The target is an archaeal DUF424 domain-containing protein.

Target sequence: MPIRMKVYHRGKETLVAAADADLIGKTFREGKLKIEVGKFYEGDVVTEEAFLDHLKLATIGNFVGKETIDAAKRGGYASDDGVLWIGGVPHAQYVLMIG

Starting minibinder: DKLYEKLRGMSIEELIKMVEEEGKKNPLLKRVFERPRRMYEELIRESKDPEEREQARQLLSIMAIPLLLSPGTLKGILVRFQ

The two are predicted to dock like this:
């Protein structure tokens, strides 16, 4: 499963937003929660190795889909405890804390 | 879970206020939330793409809810320290 990945730089923050390629273009809802897996995630097609290499430089990770989250878990950037299911898709987040 | 059902129906403004109140008891929780908050608020303010701005707004809710579900343990987010 290819991973789609987009990198955002703002101030001191680097966000890696990534999703399973087959979720691109879909919207998932639960209550007032909504994940649009659109342009926010629609970036480069990357391998797991490239994805994890970018996460080494990230301060924030934002992951949608089972395959992307499994890859993040293998690299130590996600865990099952942090998964929130929204409309049938899993979402997970990573934060780097300095101190 | 009744807490989750309540939280997923709340506005982002209400959720942020709750995170701030929990942060008074759990300062690490407040610190963990502040980093993604800054990123998403900057995207909301500066992105030229309306879709990116709206998605960043939605992600603030998605970030806040797991933290509020388990505020003492930080289970809702993977945190690495340096």
């Amino acid at each position: 499963m290819p991973i789609r990945m987009k990198v955002y730089h703002r101030g001191k923050e680097t966000l890696v937003a990534a999703a399973d390629a087959d979720l691109i273009g879909k919207t998932f809802r639960e209550g007032k929660l909504k994940i649009e897996v659109g342009k926010f995630y629609e970036g480069d097609v990357v391998t797991e190795e490239a994805f994890l290499d970018h996460l080494k430089l990230a301060t924030i990770g934002n992951f949608v889909g089972k395959e992307t989250i499994d890859a993040a878990k293998r690299g130590g950037y996600a865990s099952d405890d942090g998964v929130l299911w929204i409309g049938g898709v899993p979402h997970a987040q990573y934060v780097l804390m300095i101190g | 879970d009744k807490l989750y059902e309540k939280l997923r129906g709340m506005s982002i403004e209400e959720l942020i206020k709750m995170v701030e109140e929990e942060g008074k008891k759990n300062p690490l929780l407040k610190r963990v939330f502040e980093r993604p908050r800054r990123m998403y608020e900057e995207l909301i303010r500066e992105s030229k793409d309306p879709e990116e701005r709206e998605q960043a707004r939605q992600l603030l809710s998605i970030m806040a809810i797991p933290l509020l579900l388990s505020p003492g343990t930080l289970k809702g987010i993977l945190v690495r320290f340096q």

All structures and outcomes here are computed predictions, and none has been tested experimentally.

The first variant pairs L59A in binder helix 4 with L78Y in the binder's strand. L59 rests against target F40 and N62, while L78 lies on target Y77, A78 and Y94 and pairs its backbone with target Q93 and V95. The modelled interface improves, making this the incumbent, the design that further mutations build on. The A59 backbone hydrogen-bonds to target Q93, as does binder Y40, and Y78 adds target S79 to its contacts. A smaller residue at 59 may let the helix settle closer, though either mutation could be responsible.

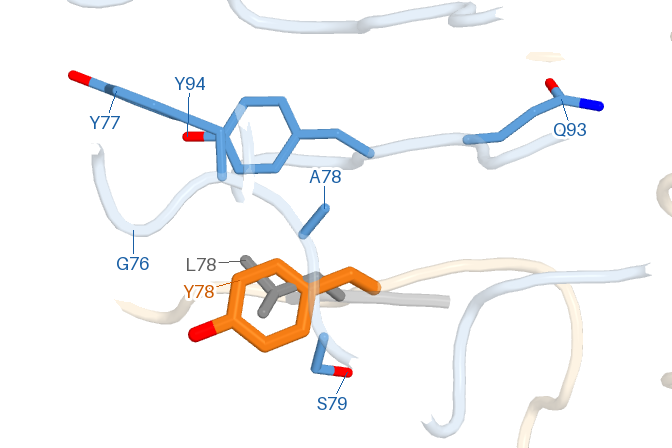
L78Y beside target Y77, A78, S79 and Y94, with the old side chain gray, the new one orange and target residues blue. These views use one predicted model apiece and draw its polar contacts as dashes; some don't hold up in repeat predictions, and the text doesn't count them.

Next come A59I, M63Y and Y78N. A59 bonds to target Q93, M63 in the same helix grazes it, and Y78 covers the target loop around A78. Predicted binding is essentially unchanged, so the incumbent stays. I59 reaches target F40, Y41 and N62, Y63 leans on target Q93, and N78 trades ring packing for hydrogen bonds to target S79 and Q93. Binder Y40 loses its bond to target Q93, so gains and losses may cancel.

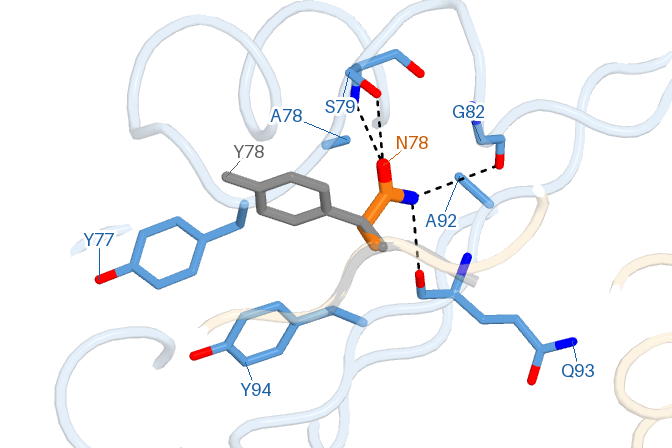
Y78N with target Y77, A78, S79, Q93 and Y94.

E46D in helix 3 is combined with S61Y and I65K in helix 4. E46 forms a salt bridge with target R10, and target L33 is touched by I65 and, faintly, by S61. Computed binding holds level, and nothing is kept. The shorter D46 still reaches target R10, while Y61 picks up target L33 as K65 lets go, plausibly an even exchange.

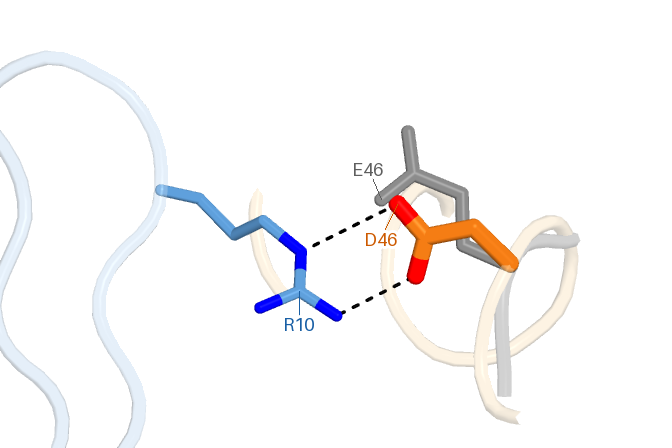
E46D next to target R10.

The next pair is R8M in helix 1 and P66L in helix 4. R8 lies along target E30, G31 and L33, forming a salt bridge with the glutamate, and P66 touches target L84. Together they are predicted to stabilize the complex, and both join the incumbent. M8 keeps target E30 and L33 without the charge pairing, L66 stays on target L84, and binder Y4 gains target L84 and W85. Methionine may suit this partly greasy patch, and removing a proline may steady the helix, but the effects are not separated.

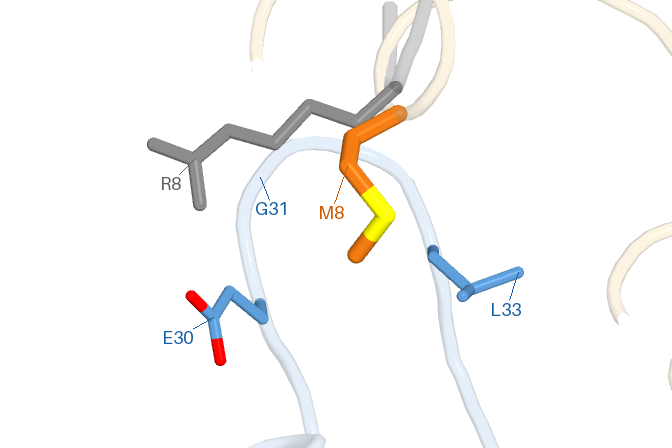
R8M with target E30, G31 and L33.

E52W and L66W in helix 4 come with Q82V at the strand's end. E52 has a salt bridge to target K6, a hydrogen bond to target Y8 and contact with target F40. L66 sits on target L84, and Q82 on target L96. Predicted binding is much weaker, and the variant is dropped. W52 keeps the aromatic contacts but loses the salt bridge, W66 still touches target L84, and V82 preserves the strand pairing. The lost charge pair and the bulk of the tryptophans are reasonable suspects.

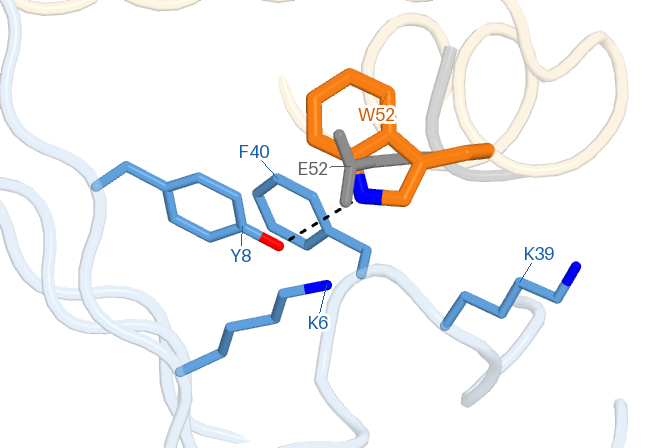
E52W among target K6, Y8, K39 and F40.

R35P and E46Q both alter helix 3. R35 pairs with target E13 and bonds to the target L96 backbone, while E46 pairs with target R10. The mutations are predicted to be harmless but are not adopted. P35 rests on target I60, and Q46 only skims target R10. Both salt bridges disappear, suggesting that they contribute little net stability, perhaps because water competes for these charges.

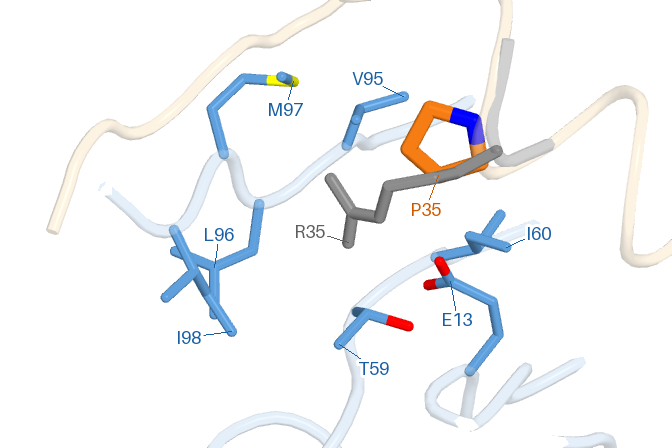
R35P near target E13, I60 and L96.

With E42M in helix 3 and I65V in helix 4, the original contacts are marginal: E42 brushes target R10, and I65 brushes target L33 and L84. The modelled interface is about as good as before, so the incumbent stands. M42 settles against target R10 and V65 against target L33, probably burying too little extra surface to matter.

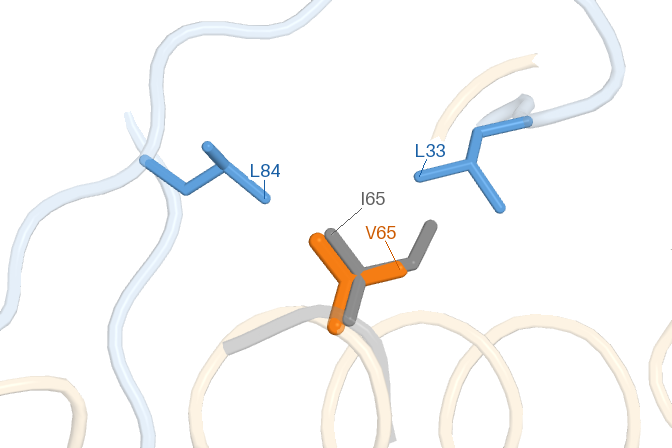
I65V beside target L33 and L84.

Another variant carries L28K and M39A in helix 3 and Q55E in helix 4. L28 has no lasting target contact, M39 lies among target R10, E13, L15 and I60, and Q55 hydrogen-bonds to the backbone of target G38, K39 and F40. Computed binding hardly moves, and the incumbent remains. K28 stays unengaged, E55 retains the loop contacts, and A39 touches only target E13. The contacts do not explain why losing the methionine's packing costs so little.

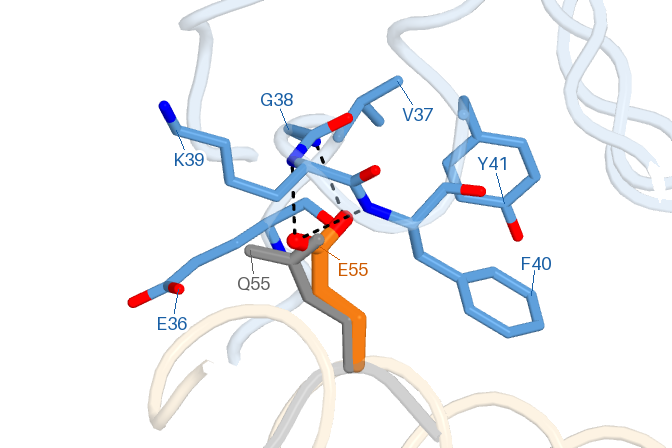
Q55E with target E36, G38, K39 and F40.

P36I in helix 3 is tried with A59N. P36 sits on target I60 and V95, and A59 touches target F40 while bonding to target Q93. Predicted binding is similar, and neither is retained. I36 contacts target V95, and N59 hydrogen-bonds to target Y41 and N62. These bonds may merely replace those that binder residues 40 and 59 no longer make to target Q93.

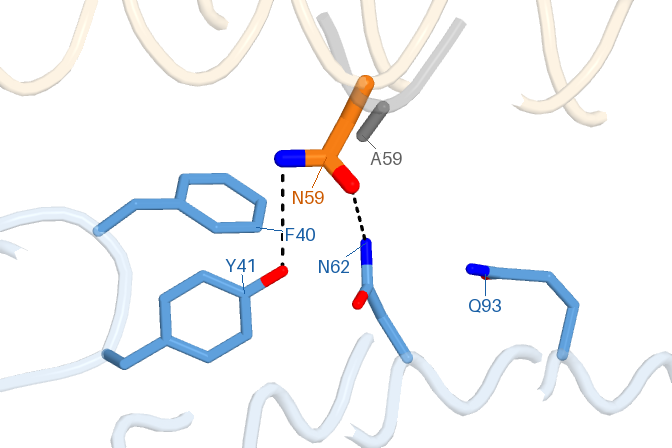
A59N among target F40, Y41, N62 and Q93.

M39F, Q55Y and A59E follow. M39 occupies the patch around target L15 and I60, Q55 holds the target backbone from G38 to F40, and A59 adjoins target F40 and Q93. The modelled interface deteriorates, so the set is discarded. F39 keeps the methionine's partners, but Y55 exchanges the loop bonds for one to target N62, and E59 bonds to target Y41 and Q93. Releasing the loop or partly burying a carboxylate could outweigh the new bonds.

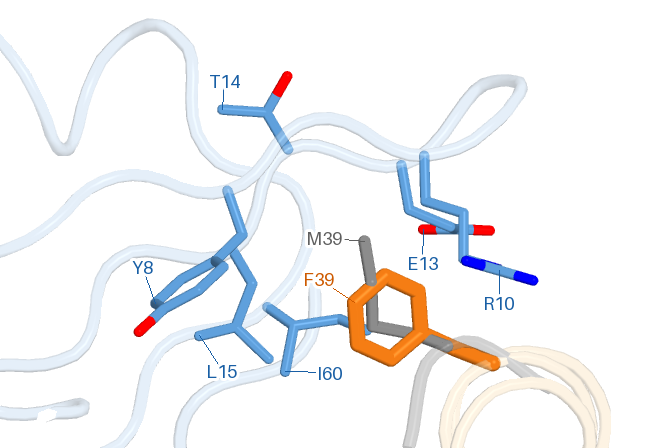
M39F with target R10, E13, L15 and I60.

D49R, in the loop before helix 4, is paired with I65V. D49 lies against target K39, and I65 is at the fringe of target L33 and L84. There is no real shift in computed binding, and the incumbent carries on. V65 again meets target L33, while R49 ends up near the similarly charged target K6. A flexible loop may be able to absorb that repulsion.

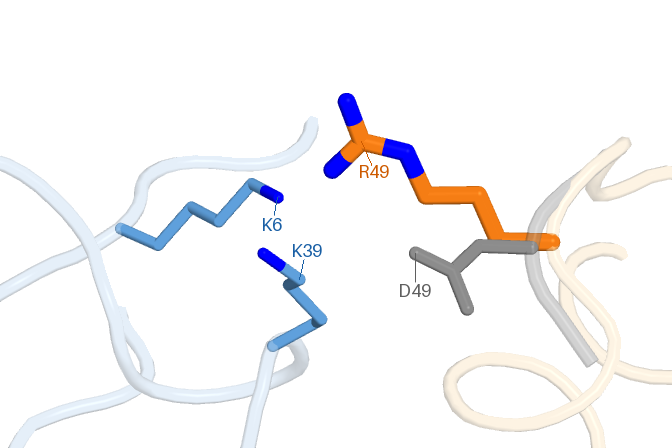
D49R near target K6 and K39.

G9E in helix 1 accompanies R35N. G9 scarcely reaches target K32, and R35 engages target E13 and the L96 backbone. The pair is predicted to be neutral and is left behind. E9 touches target G31, and N35 hydrogen-bonds to target E13. As with proline at 35, the arginine's charge appears dispensable.

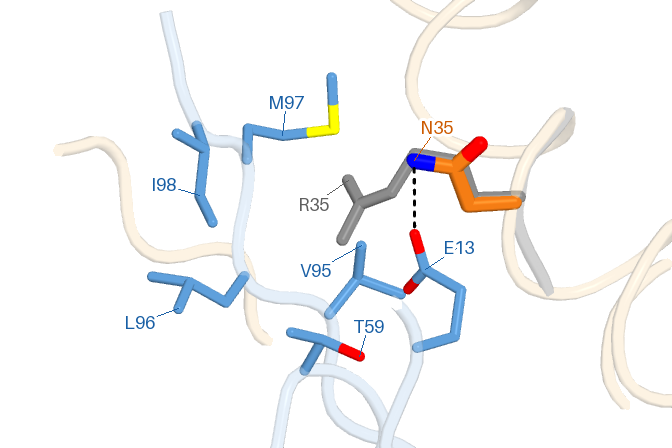
R35N with target E13, T59 and L96.

E42Y, Q55N and R80E span both central helices and the strand. E42 grazes target R10, Q55 grips the target loop around K39, and R80 lies on target Y77 and Y94, hydrogen-bonding to the former. Computed binding goes down sharply, and none is kept. Y42 rests on target R10, and the shorter N55 loses target E36 and G38. E80 keeps its backbone pairing and bonds to target Y94 but leaves target Y77. Lost reach at 55 and charge reversal at 80 are both plausible causes.

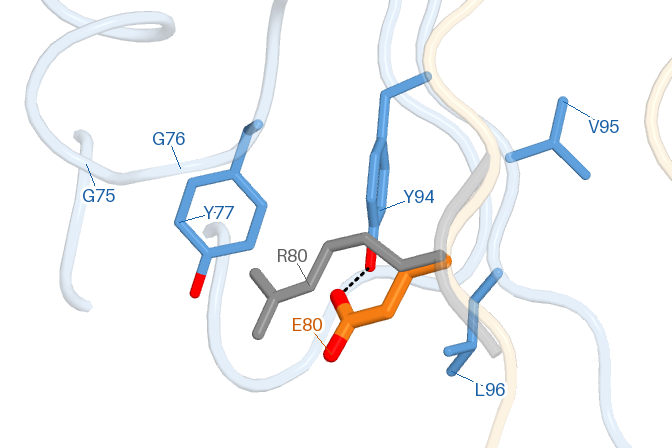
R80E beside target Y77, Y94 and L96.

Then come P36D and, in helix 4, Q58H. P36 covers target I60 and V95, while Q58 runs along target K34, I35 and E36, bonding to the glutamate's backbone and side chain. This is predicted to destabilize the complex severely, so the incumbent is unchanged. D36 makes only glancing contact, and H58 holds just target K34. A charge facing hydrophobic side chains is probably costly to strip of water, though the lost bonds to target E36 may matter too.

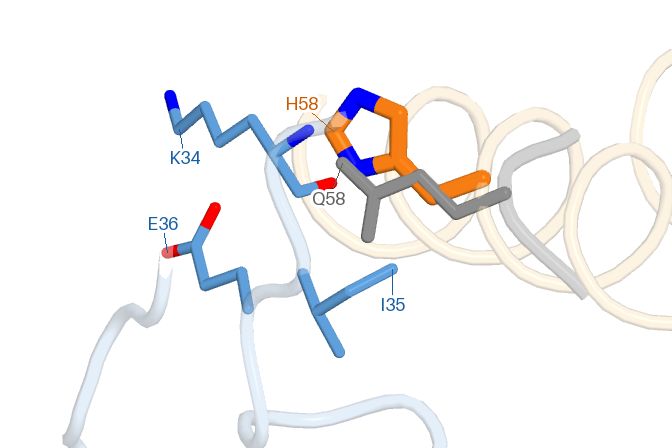
Q58H with target K34, I35 and E36.

L28K, P36A and Y78N are tested together. L28 is clear of the target, P36 touches target I60 and V95, and Y78 spreads over target G76 to S79 and Y94. Predicted binding stays about where it was, and the variant is set aside. K28 finds no partner, A36 loosens its contact, and N78 bonds to the target G76 backbone with strand pairing intact. Alanine may be tolerated because it brings no polar group to the hydrophobic patch.

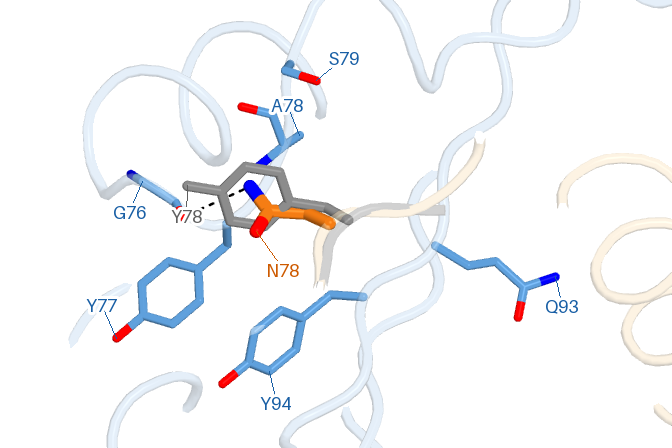
Y78N among target G76, Y77, A78 and Y94.

P36Q and D49S replace the proline on target I60 and V95 and the aspartate on target K39. The combination is predicted to be harmful and is not carried forward. Q36 touches the same residues, S49 nearly loses target K39, and binder Y40 separates from target Q93. An amide without a hydrogen-bond partner may fit this patch poorly, in line with the aspartate variant, although D49S could contribute.

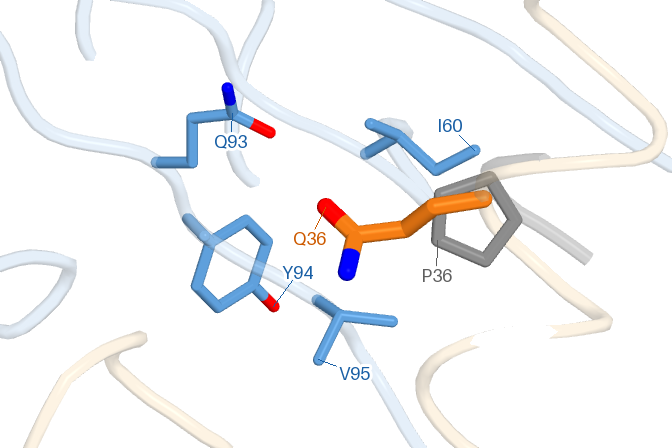
P36Q beside target I60, Q93 and V95.

E51D and A59I both lie in helix 4, where E51 contacts target K39 and A59 meets target F40 and Q93. Computed binding goes down, and the incumbent stays. D51 hardly reaches target K39, and I59 presses on target F40 and N62, while binder residues 40 and 59 lose their bonds to target Q93. Bulk at 59 may disturb that network, but isoleucine was tolerated in an earlier combination, so any penalty seems to depend on context.

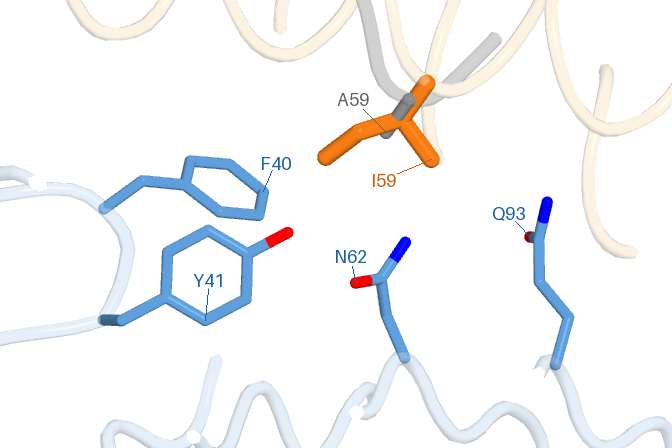
A59I with target F40, Y41, N62 and Q93.

L66K and Y78A change the leucine on target L84 and the tyrosine spanning target G76 to S79 and Y94. The modelled interface comes out roughly equal, and neither is adopted. K66 keeps target L84 and adds hydrogen bonds to target H91. Binder A78 packs only against target A78 but remains strand-paired. Either the ring matters less than the backbone, or the lysine compensates for its loss.

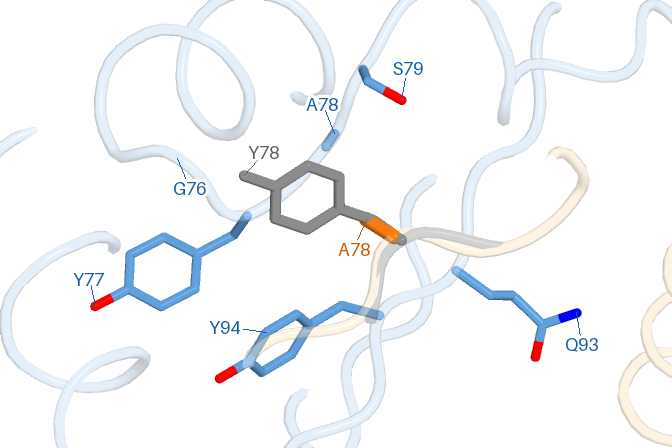
Y78A near target Y77, A78, S79 and Y94.

L28F, P36L and S61K are introduced together. L28 has no stable partner, P36 lies on target I60 and V95, and S61 skims target L33. Predicted binding is stronger, and all three enter the incumbent. F28 reaches target M97, L36 keeps target I60 and V95, and K61 lies against target L33. Added nonpolar packing and removal of another helical proline are likely reasons, though no single mutation can take the credit.

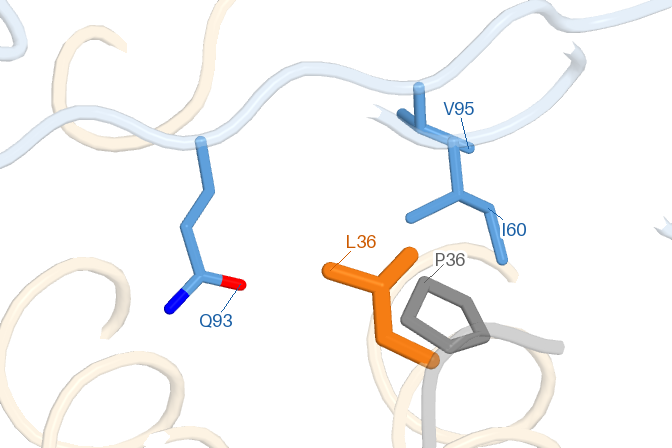
P36L with target I60, Q93 and V95.

That variant is the best overall, with predicted binding far stronger than the starting design's. It carries R8M, L28F, P36L, L59A, S61K, P66L and L78Y.

Final sequence: DKLYEKLMGMSIEELIKMVEEEGKKNPFLKRVFERLRRMYEELIRESKDPEEREQARQALKIMAILLLLSPGTLKGIYVRFQ

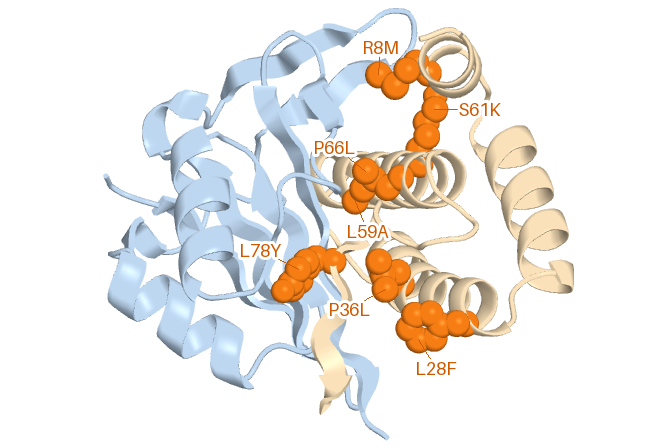
The final complex, with the target pale blue, the binder pale orange and side chains that differ from the start as orange spheres.

The predictions favor a binder whose residues 78 to 82 pair by backbone with target Q93 to G99, while its helices cover the neighboring hydrophobic surface. Since mutations always came in groups, individual preferences are inferences. Nonpolar side chains appear to suit binder position 36 on target I60 and V95, position 28 on target M97, and position 8 on target L33. Leucine or lysine serves at 66, and lysine at 61 can lie along target L33. Alanine at 59 seems to leave room for hydrogen bonds to target Q93.

The polar binder residues that look worth preserving are E52 against target K6 and Y8, glutamine or glutamate at 55 against the target G38 to F40 backbone, Q58 against target E36, and R80 against target Y77. Binder positions 35, 46, 65 and 78 are more forgiving. The predictions argue against combinations that put a polar or charged group at 36, glutamate at 59 or 80, or tryptophans at 52 and 66, or that loosen the hold of positions 55 and 58 on the target backbone.